The target is a nucleotide-binding universal stress UspA family protein from Rhodospirillales.

Target sequence: MPQDRVFLVVVDDSPEKAVALRYACLRVRKSGGRVALLRITEPPEMQEWAGIAALMQEERRQEAEQLLSALAAEVEEMTGALPLQLIREGDPVEEVLEVLAEDPRISILVLATATEGGPGPLTTALTGRHAGALRCPITLVPGGMTDAELDRVT

Starting nanobody, numbered sequentially along the chain: QVQLVESGGGLVQAGGSLRLSCAVSGRTFNILSIGWFRQAPGKEREFVAGIGVLLGFTYVADSAKGRFTISRDNAKNSVYLQMDSLKPEDTALYYCAAKLRNSPGPTRKPESYAYWGQGTQVTVSS

Predicted structure:
């Protein structure tokens, strides 16, 4: 079958996530395949009652669903393909590794660097202590790349 | 529930520049993209440029490439069309429009857009 690459992008609150997502969209538009969007939410802190924790978890899930739906619409408009939308709860490093292990469609993980300081904690963990657990390549995109620069390399 | 107000139109000599603004208000969370269209007398409304509100990908009609630039200011909920090197054939009523996330259809077709402004006139003299 033809190349069916799936580019995984982690949707966090960092400003550089947009560069990673733009890179993945340009790759898919030019070469085919799909984007996969992964939002990882933090578990709620322990509350007096388990019922309150469950309500907080549901609110966070609904917010994640709305965010991913909005991004997915723009990704589909740009690429012509509806992205996969994945929501997880937990530690970002652990959840990324688990998603890669569980979903064989995912071909590559796309990350962007911060424009200030060093690589973020996800990049640091995945290129260091946890690198042996990766089952697919990582593309690391400098967070300061302009749209023109991204277009030239995609 | 979405309101769009264009401004910045006017009369300009050929070769000149104008900057159009589209102020967007109301319930904006469902907006996928903002587009600029124009309609000259006796002609159909045609796509000029568009921009995605979350990721910022831009789309520019061939007739406007190299001359018009679309941009956004999310803090002001505004979209701008910078028009340079204007020609008499750019004379038209310019509209901004909002395409919603749940709207089917292509970005370049006016039928894909749910909300429209009143338009602002651009007239380019020779």
């Amino acid at each position: 079958m033809p190349q069916d690459r799936v580019f995984l992008v982690v949707v966090d609150d960092s400003p550089e996530k947009a560069v990673a997502l733009r890179y993945a969209c340009l790759r898919v538009r030019k070469s085919g395949g799909r984007v996969a969007l992964l939002r990882i939410t933090e578990p709620p802190e322990m509350q007096e009652w388990a019922g309150i924790a469950a309500l907080m978890q549901e609110e966070r899930r609904q917010e994640a669903e709305q965010l991913l739906s909005a991004l997915a619409a723009e990704v589909e408009e740009m690429t012509g393909a509806l992205p996969l939308q994945l929501i997880r709860e937990g530690d970002p490093v652990e959840e990324v590794l688990e998603v890669l292990a569980e979903d064989p469609r995912i071909s590559i993980l796309v990350l962007a660097t911060a424009t200030e300081g060093g690589p973020g904690p996800l990049t640091t963990a995945l290129t260091g202590r946890h690198a042996g657990a990766l089952r697919c390549p990582i593309t690391l995109v400098p967070g300061g790349m302009t749209d023109a620069e991204l277009d030239r390399v995609t | 529930q979405v309101q769009l107000v264009e401004s910045g139109g006017g009369l300009v000599q050929a070769g000149g520049s104008l900057r159009l603004s589209c102020a967007v208000s109301g319930r904006t969370f469902n907006i996928l993209s903002i587009g600029w269209f124009r309609q000259a007398p006796g002609k159909e409304r045609e796509f000029v440029a568009g921009i995605g509100v979350l990721l910022g990908f831009t789309y520019v009609a061939d007739s406007a490439k190299g001359r018009f630039t679309i941009s956004r200011d999310n803090a002001k909920n505004s979209v701008y069309l910078q028009m340079d090197s204007l020609k008499p054939e750019d004379t038209a009523l310019y509209y901004c429009a909002a395409k919603l996330r749940n709207s089917p259809g292509p970005t370049r077709k006016p039928e894909s857009y749910a909300y429209w402004g009143q338009g602002t006139q651009v007239t380019v003299s020779s």

All structures and binding outcomes here are computational predictions, and none has been measured.

## Variant 1: position 107

Substituting T to A at position 107, in CDR3, is predicted to be deleterious. T107 hydrogen-bonds to target E77, whereas alanine has no hydroxyl and hardly reaches that residue. Nothing replaces the bond here, which probably explains the loss. The starting design remains the running best.

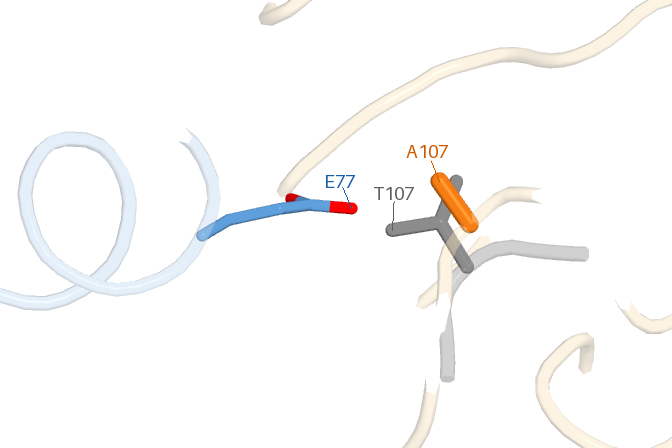
T to A at position 107, with the old side chain gray, the new one orange and target E77 blue. Only one of the repeated predictions is pictured each time, with dashes for its possible hydrogen bonds; only those that persist from model to model count as bonds in the text.

## Variant 2: position 52

With G to L at position 52, in CDR2, predicted binding is stronger. Glycine only grazes target E74, while leucine lies against E74, E77 and M78. It likely fills a gap along this helix, where methionine and the glutamate methylenes offer nonpolar surface. Binder L54 also gains packing against E74, although binder G56 loses its backbone bond there. L52 is carried forward.

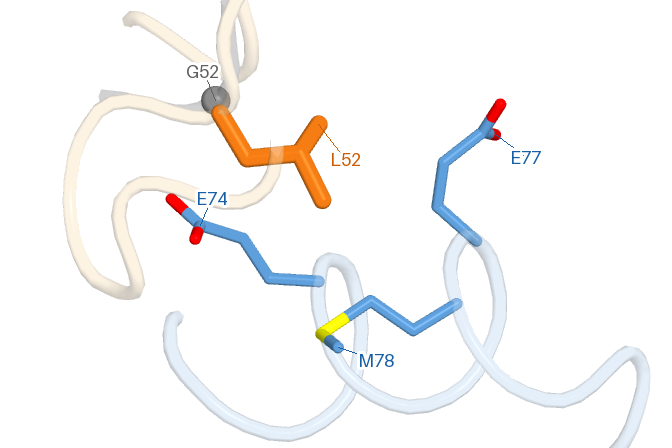
G to L at position 52, beside target E74, E77 and M78.

## Variant 3: position 32

L to H at position 32, in CDR1, weakens predicted binding and is not kept. Either residue rests against target A73 and E74, but binder R101 loses its contact with A73, while binder L55 picks up target V75. The more polar histidine may suit this patch less well.

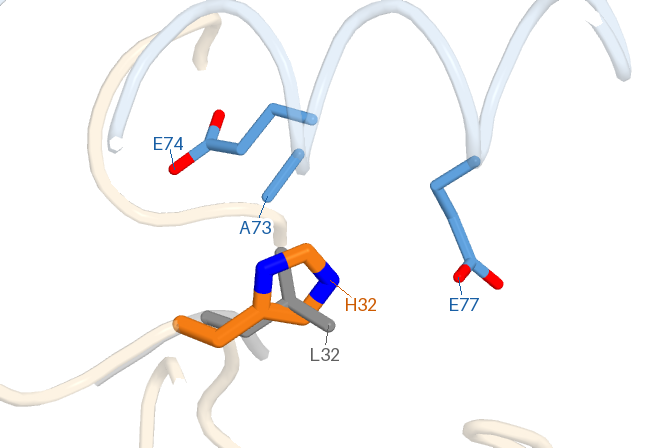
L to H at position 32, near target A73, E74 and E77.

## Variant 4: position 57

F to Y at position 57, in CDR2, is predicted to be beneficial. In the running best, phenylalanine packs only against target M78. Tyrosine keeps that contact, adds target R22 and L26, and hydrogen-bonds to R29. Its hydroxyl plausibly anchors the ring against this second helix. Y57 joins L52 in the running best.

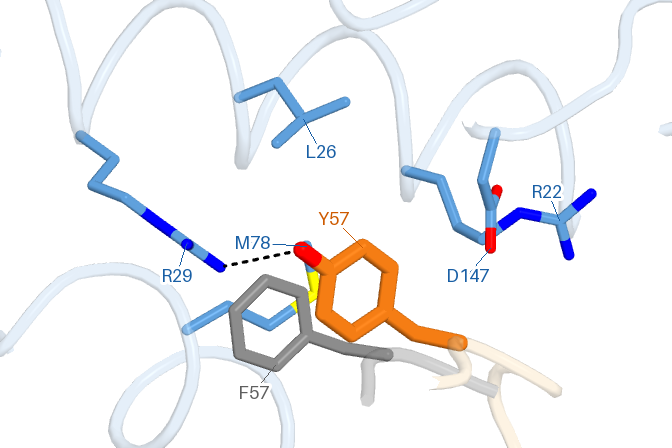
F to Y at position 57, among target R22, L26, R29 and M78.

## Variant 5: position 32

L to H at position 32, now alongside Y57, gives weaker predicted binding. Histidine still meets target A73 and E74, and binder R101 trades packing on A73 for a salt bridge to E74. However, binder L52 loses target M78, and binder T58 loses its backbone bond to target D147. These losses seem to outweigh the bridge, and L32 stays.

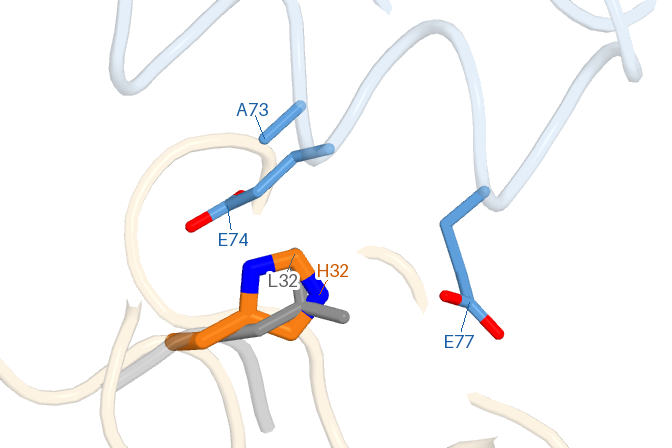
L to H at position 32, beside target A73, E74 and E77.

## Variant 6: positions 52, 57 and 107

Combining L to G at position 52, Y to F at position 57 and T to S at position 107 makes predicted binding much weaker. Glycine gives up the leucine's packing, and phenylalanine loses target L26 and R29 while picking up C25. Serine preserves the hydrogen bond to target E77. Undoing both earlier gains is the likely cause, though no substitution is isolated, and none is kept.

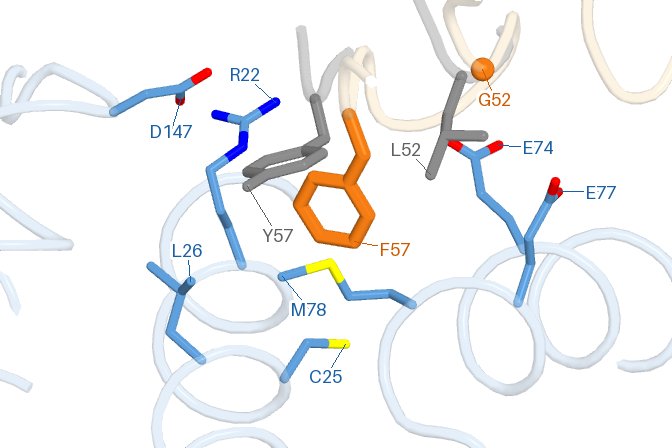
Y to F at position 57 and L to G at position 52, with target R22, L26, E74, E77 and M78.

## Variant 7: position 101

R to Y at position 101, in CDR3, is predicted to be deleterious. Arginine lies along target A70 and A73, whereas tyrosine merely brushes A73. A flexible chain probably follows this alanine surface better than a rigid ring does. R101 is retained.

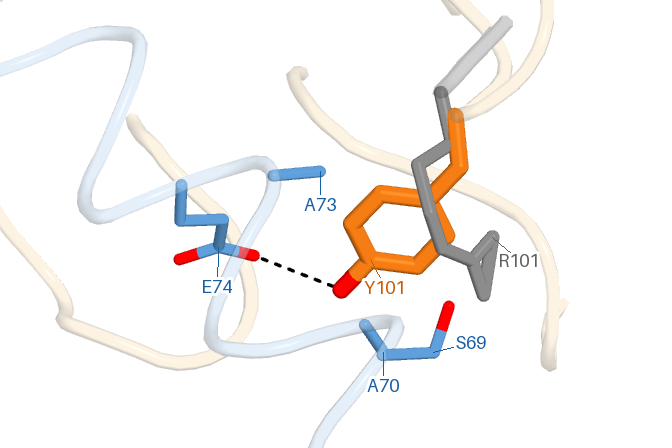
R to Y at position 101, near target A70 and A73.

## Variant 8: position 107

T to A at position 107, now with L52 and Y57 present, is predicted to be neutral. Threonine packs against target E77 and hydrogen-bonds to it. This time alanine also packs there and makes a bond through its backbone, which may leave the hydroxyl dispensable. The running best keeps T107.

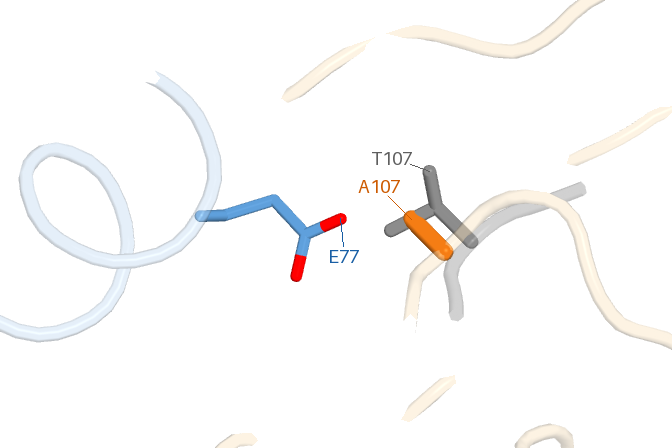
T to A at position 107, beside target E77.

## Variant 9: position 54

After L to V at position 54, in CDR2, predicted binding is weaker. Valine keeps the backbone bond to target E74 and the packing against L71 and E74, but loses A70. Being a carbon shorter, it apparently cannot span the whole patch, and L54 stays.

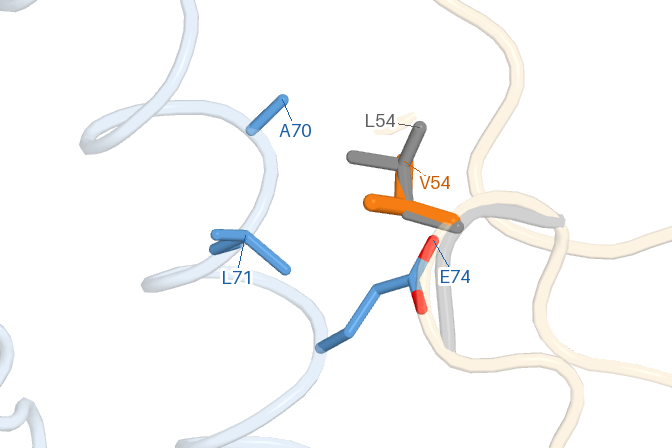
L to V at position 54, against target A70, L71 and E74.

## Variant 10: position 58

T to L at position 58, in CDR2, leaves predicted binding essentially unchanged. The backbone hydrogen bond to target D147 gives way to a glancing contact, suggesting that this bond contributes little. The substitution is not adopted.

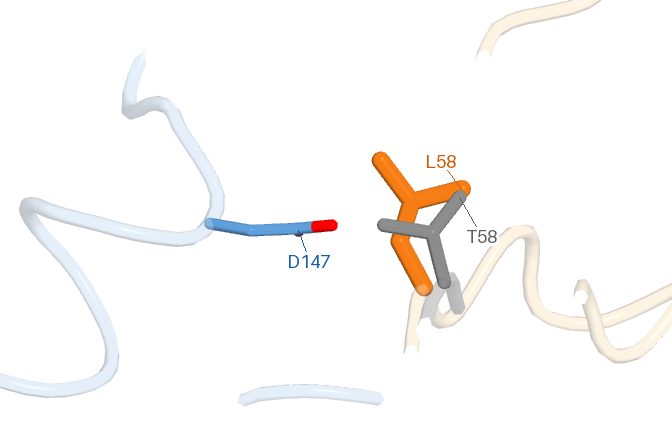
T to L at position 58, near target D147.

## Variant 11: position 55

L to K at position 55, in CDR2, is predicted to be strongly deleterious. Leucine sits against target L21 and E74, with its backbone bonded to R22 and E74. The lysine variant cannot be placed reliably, so its contacts are unknown. Burying a charge at this partly hydrophobic site would plausibly be costly. L55 remains.

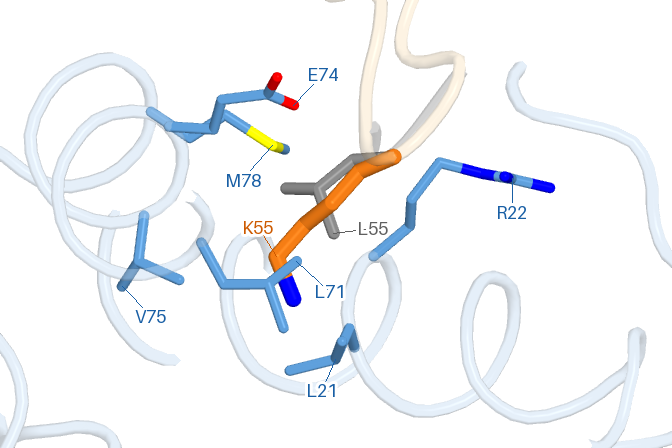
L to K at position 55, laid onto the earlier design's pose, with target L21, R22 and E74.

## Variant 12: positions 32, 56 and 57

With L to F at position 32, G to R at position 56 and Y to F at position 57, predicted binding is far weaker. No dependable complex emerges. Phenylalanine cannot make the tyrosine's bond to target R29, and binder R56 might crowd or repel target R22, but the effects cannot be separated. The running best stands.

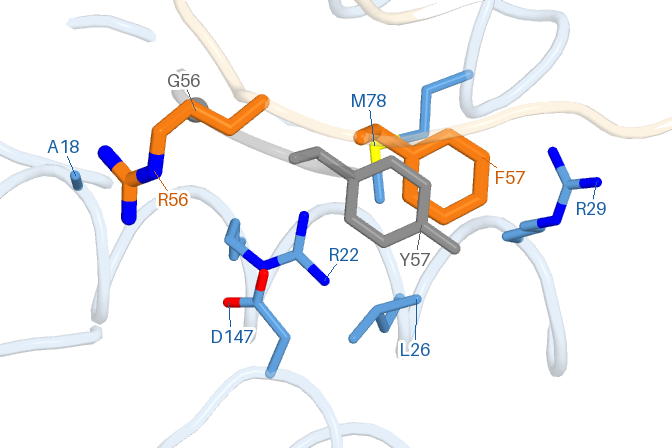
Y to F at position 57 and G to R at position 56, with target R22, L26, R29 and D147.

## Variant 13: positions 32, 54 and 101

Together, L to F at position 32, L to A at position 54 and R to I at position 101 are predicted to be highly deleterious. The original residues collectively cover target A70, L71, A73 and E74. Reshaping them all may spoil the fit to that helix, although the variant's placement is too uncertain to tell. None is carried forward.

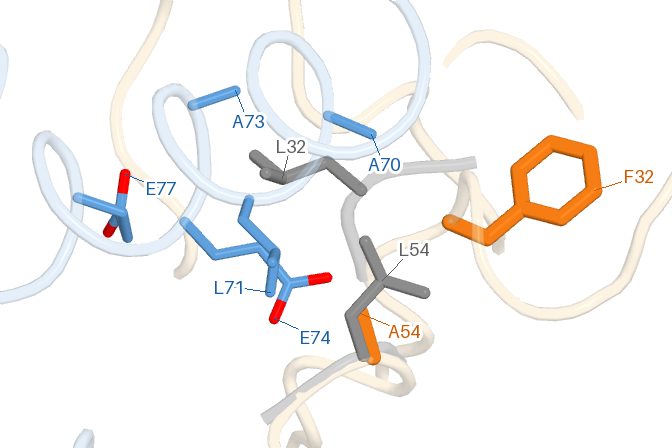
L to A at position 54 and L to F at position 32, laid onto the earlier design's pose, with target A70, L71, A73 and E74.

## Variant 14: positions 54, 56 and 57

L to V at position 54, G to A at position 56 and Y to I at position 57 yield much weaker predicted binding. Valine again loses target A70, and alanine only skims target R22. Isoleucine holds target R22 and M78 but loses L26 and R29. Binder L55 gains target A18, while binder T58 loses its bond to target D147. The lost reach at positions 54 and 57 probably adds up, and the set is dropped.

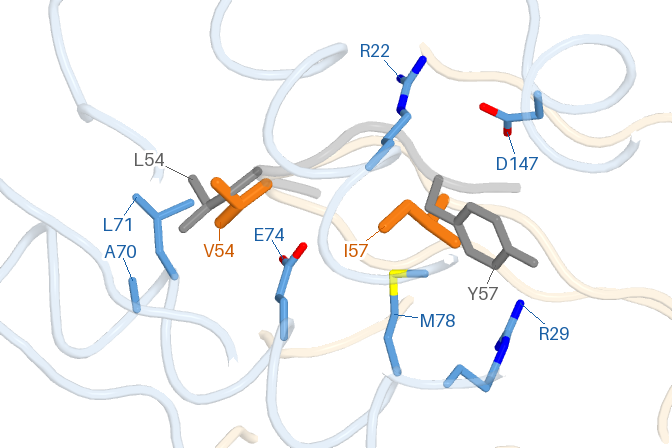
Y to I at position 57 and L to V at position 54, with target R22, R29, A70, E74 and M78.

## Variant 15: positions 29, 32 and 55

This variant carries F to W at position 29, L to Y at position 32 and L to R at position 55, and is predicted to be strongly deleterious. It has no trustworthy bound model. Binder F29 has no consistent target contact to lose, but both leucines do. Arginine near target L21 may pose the same problem as lysine, though it is not tested alone. The running best is unchanged.

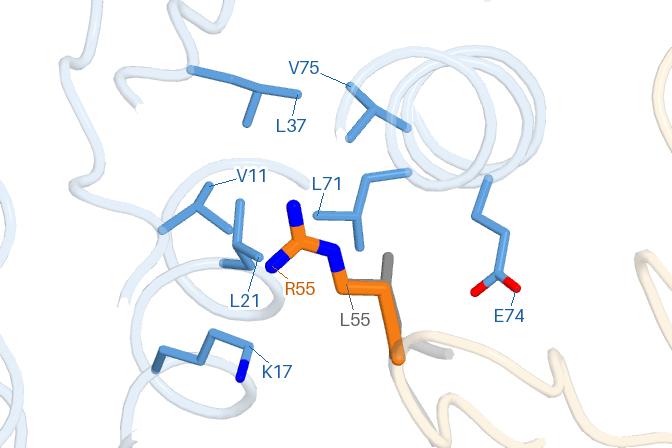
L to R at position 55, laid onto the earlier design's pose, with target L21, L71, E74 and V75.

## Variant 16: positions 32, 53 and 57

For L to P at position 32, V to D at position 53 and Y to S at position 57, predicted binding is far weaker. The binding geometry is unresolved. Binder V53 bonds to target E74 through its backbone, so aspartate could bring like charges together. Serine removes the aromatic ring, and proline may distort CDR1. All three are discarded.

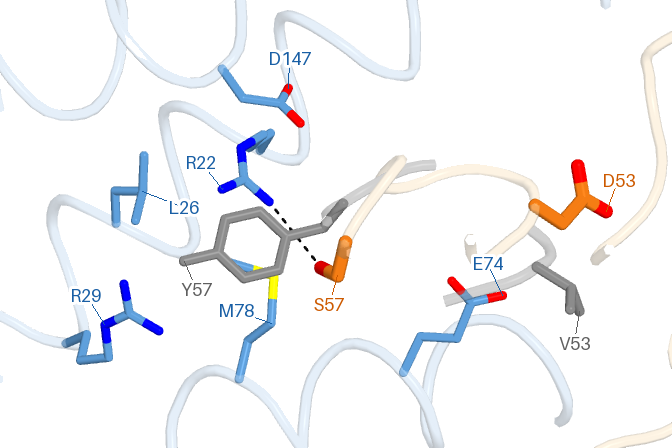
Y to S at position 57 and V to D at position 53, with target R22, R29, E74 and M78.

## Variant 17: positions 29, 58 and 107

F to S at position 29, T to I at position 58 and T to A at position 107 are together predicted to be beneficial. Position 29 still makes no lasting target contact, and isoleucine loses the backbone bond to target D147. Alanine packs against target E77 and bonds to it through the backbone. These contacts do not explain the gain, and no single substitution can be credited. All three enter the running best.

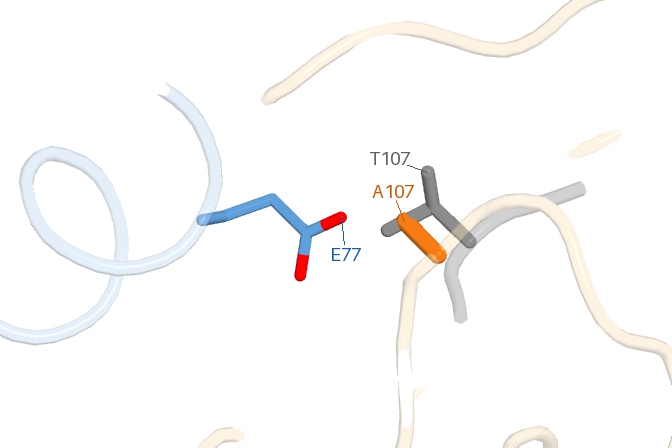
T to A at position 107, next to target E77.

## Variant 18: position 52

L to G at position 52 makes predicted binding much weaker. Packing against target E74, E77 and M78 shrinks to a faint touch on E74. Binder L54, Y57 and A107 also lose packing against target E74, R22 and E77, respectively. Binder L55 gains target L71 and binder K99 forms a salt bridge to E77, apparently without compensating. L52 seems to seat its neighbours as well as itself, and it stays.

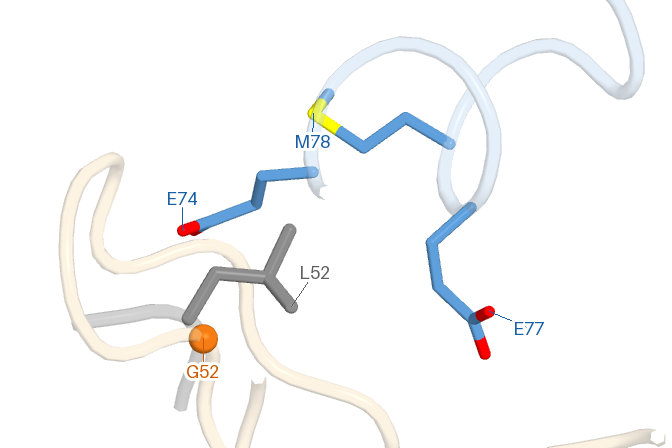
L to G at position 52, beside target E74, E77 and M78.

## The overall best and what the target favors

Variant 17 is the overall best, with far stronger predicted binding than the starting nanobody. It carries S29, L52, Y57, I58 and A107.

Final sequence: QVQLVESGGGLVQAGGSLRLSCAVSGRTSNILSIGWFRQAPGKEREFVAGILVLLGYIYVADSAKGRFTISRDNAKNSVYLQMDSLKPEDTALYYCAAKLRNSPGPARKPESYAYWGQGTQVTVSS

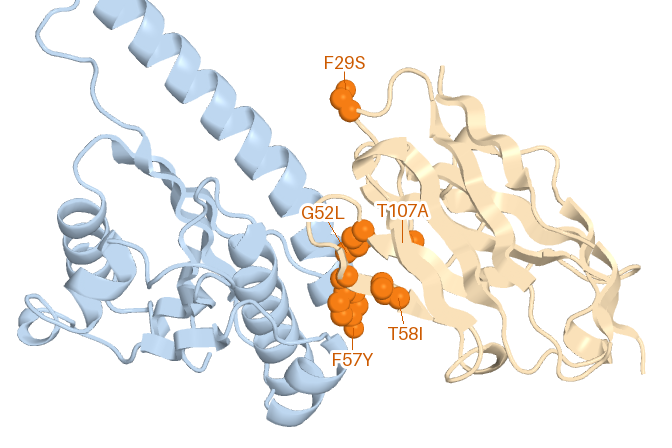
The final complex, with the target pale blue, the binder pale orange and side chains that differ from the start as orange spheres.

The predictions favor a binder whose CDR2 lays hydrophobic side chains along the target helix from A70 to M78, while the backbone of binder positions 53 to 55 hydrogen-bonds to target E74. Leucine is preferred at position 52 for its bulk, at 54 for its reach and at 55 for nonpolar contact with target L21. Tyrosine at 57 links target M78 to R22, L26 and R29. Beside this core, binder L32 and R101 cover the surface around target A73. Position 107 accepts threonine or alanine provided contact with target E77 survives, and positions 29 and 58 tolerate some change.

The predictions disfavor shrinking positions 52 or 54, placing a positive charge at 55, replacing the tyrosine at 57, and introducing histidine at 32 or tyrosine at 101.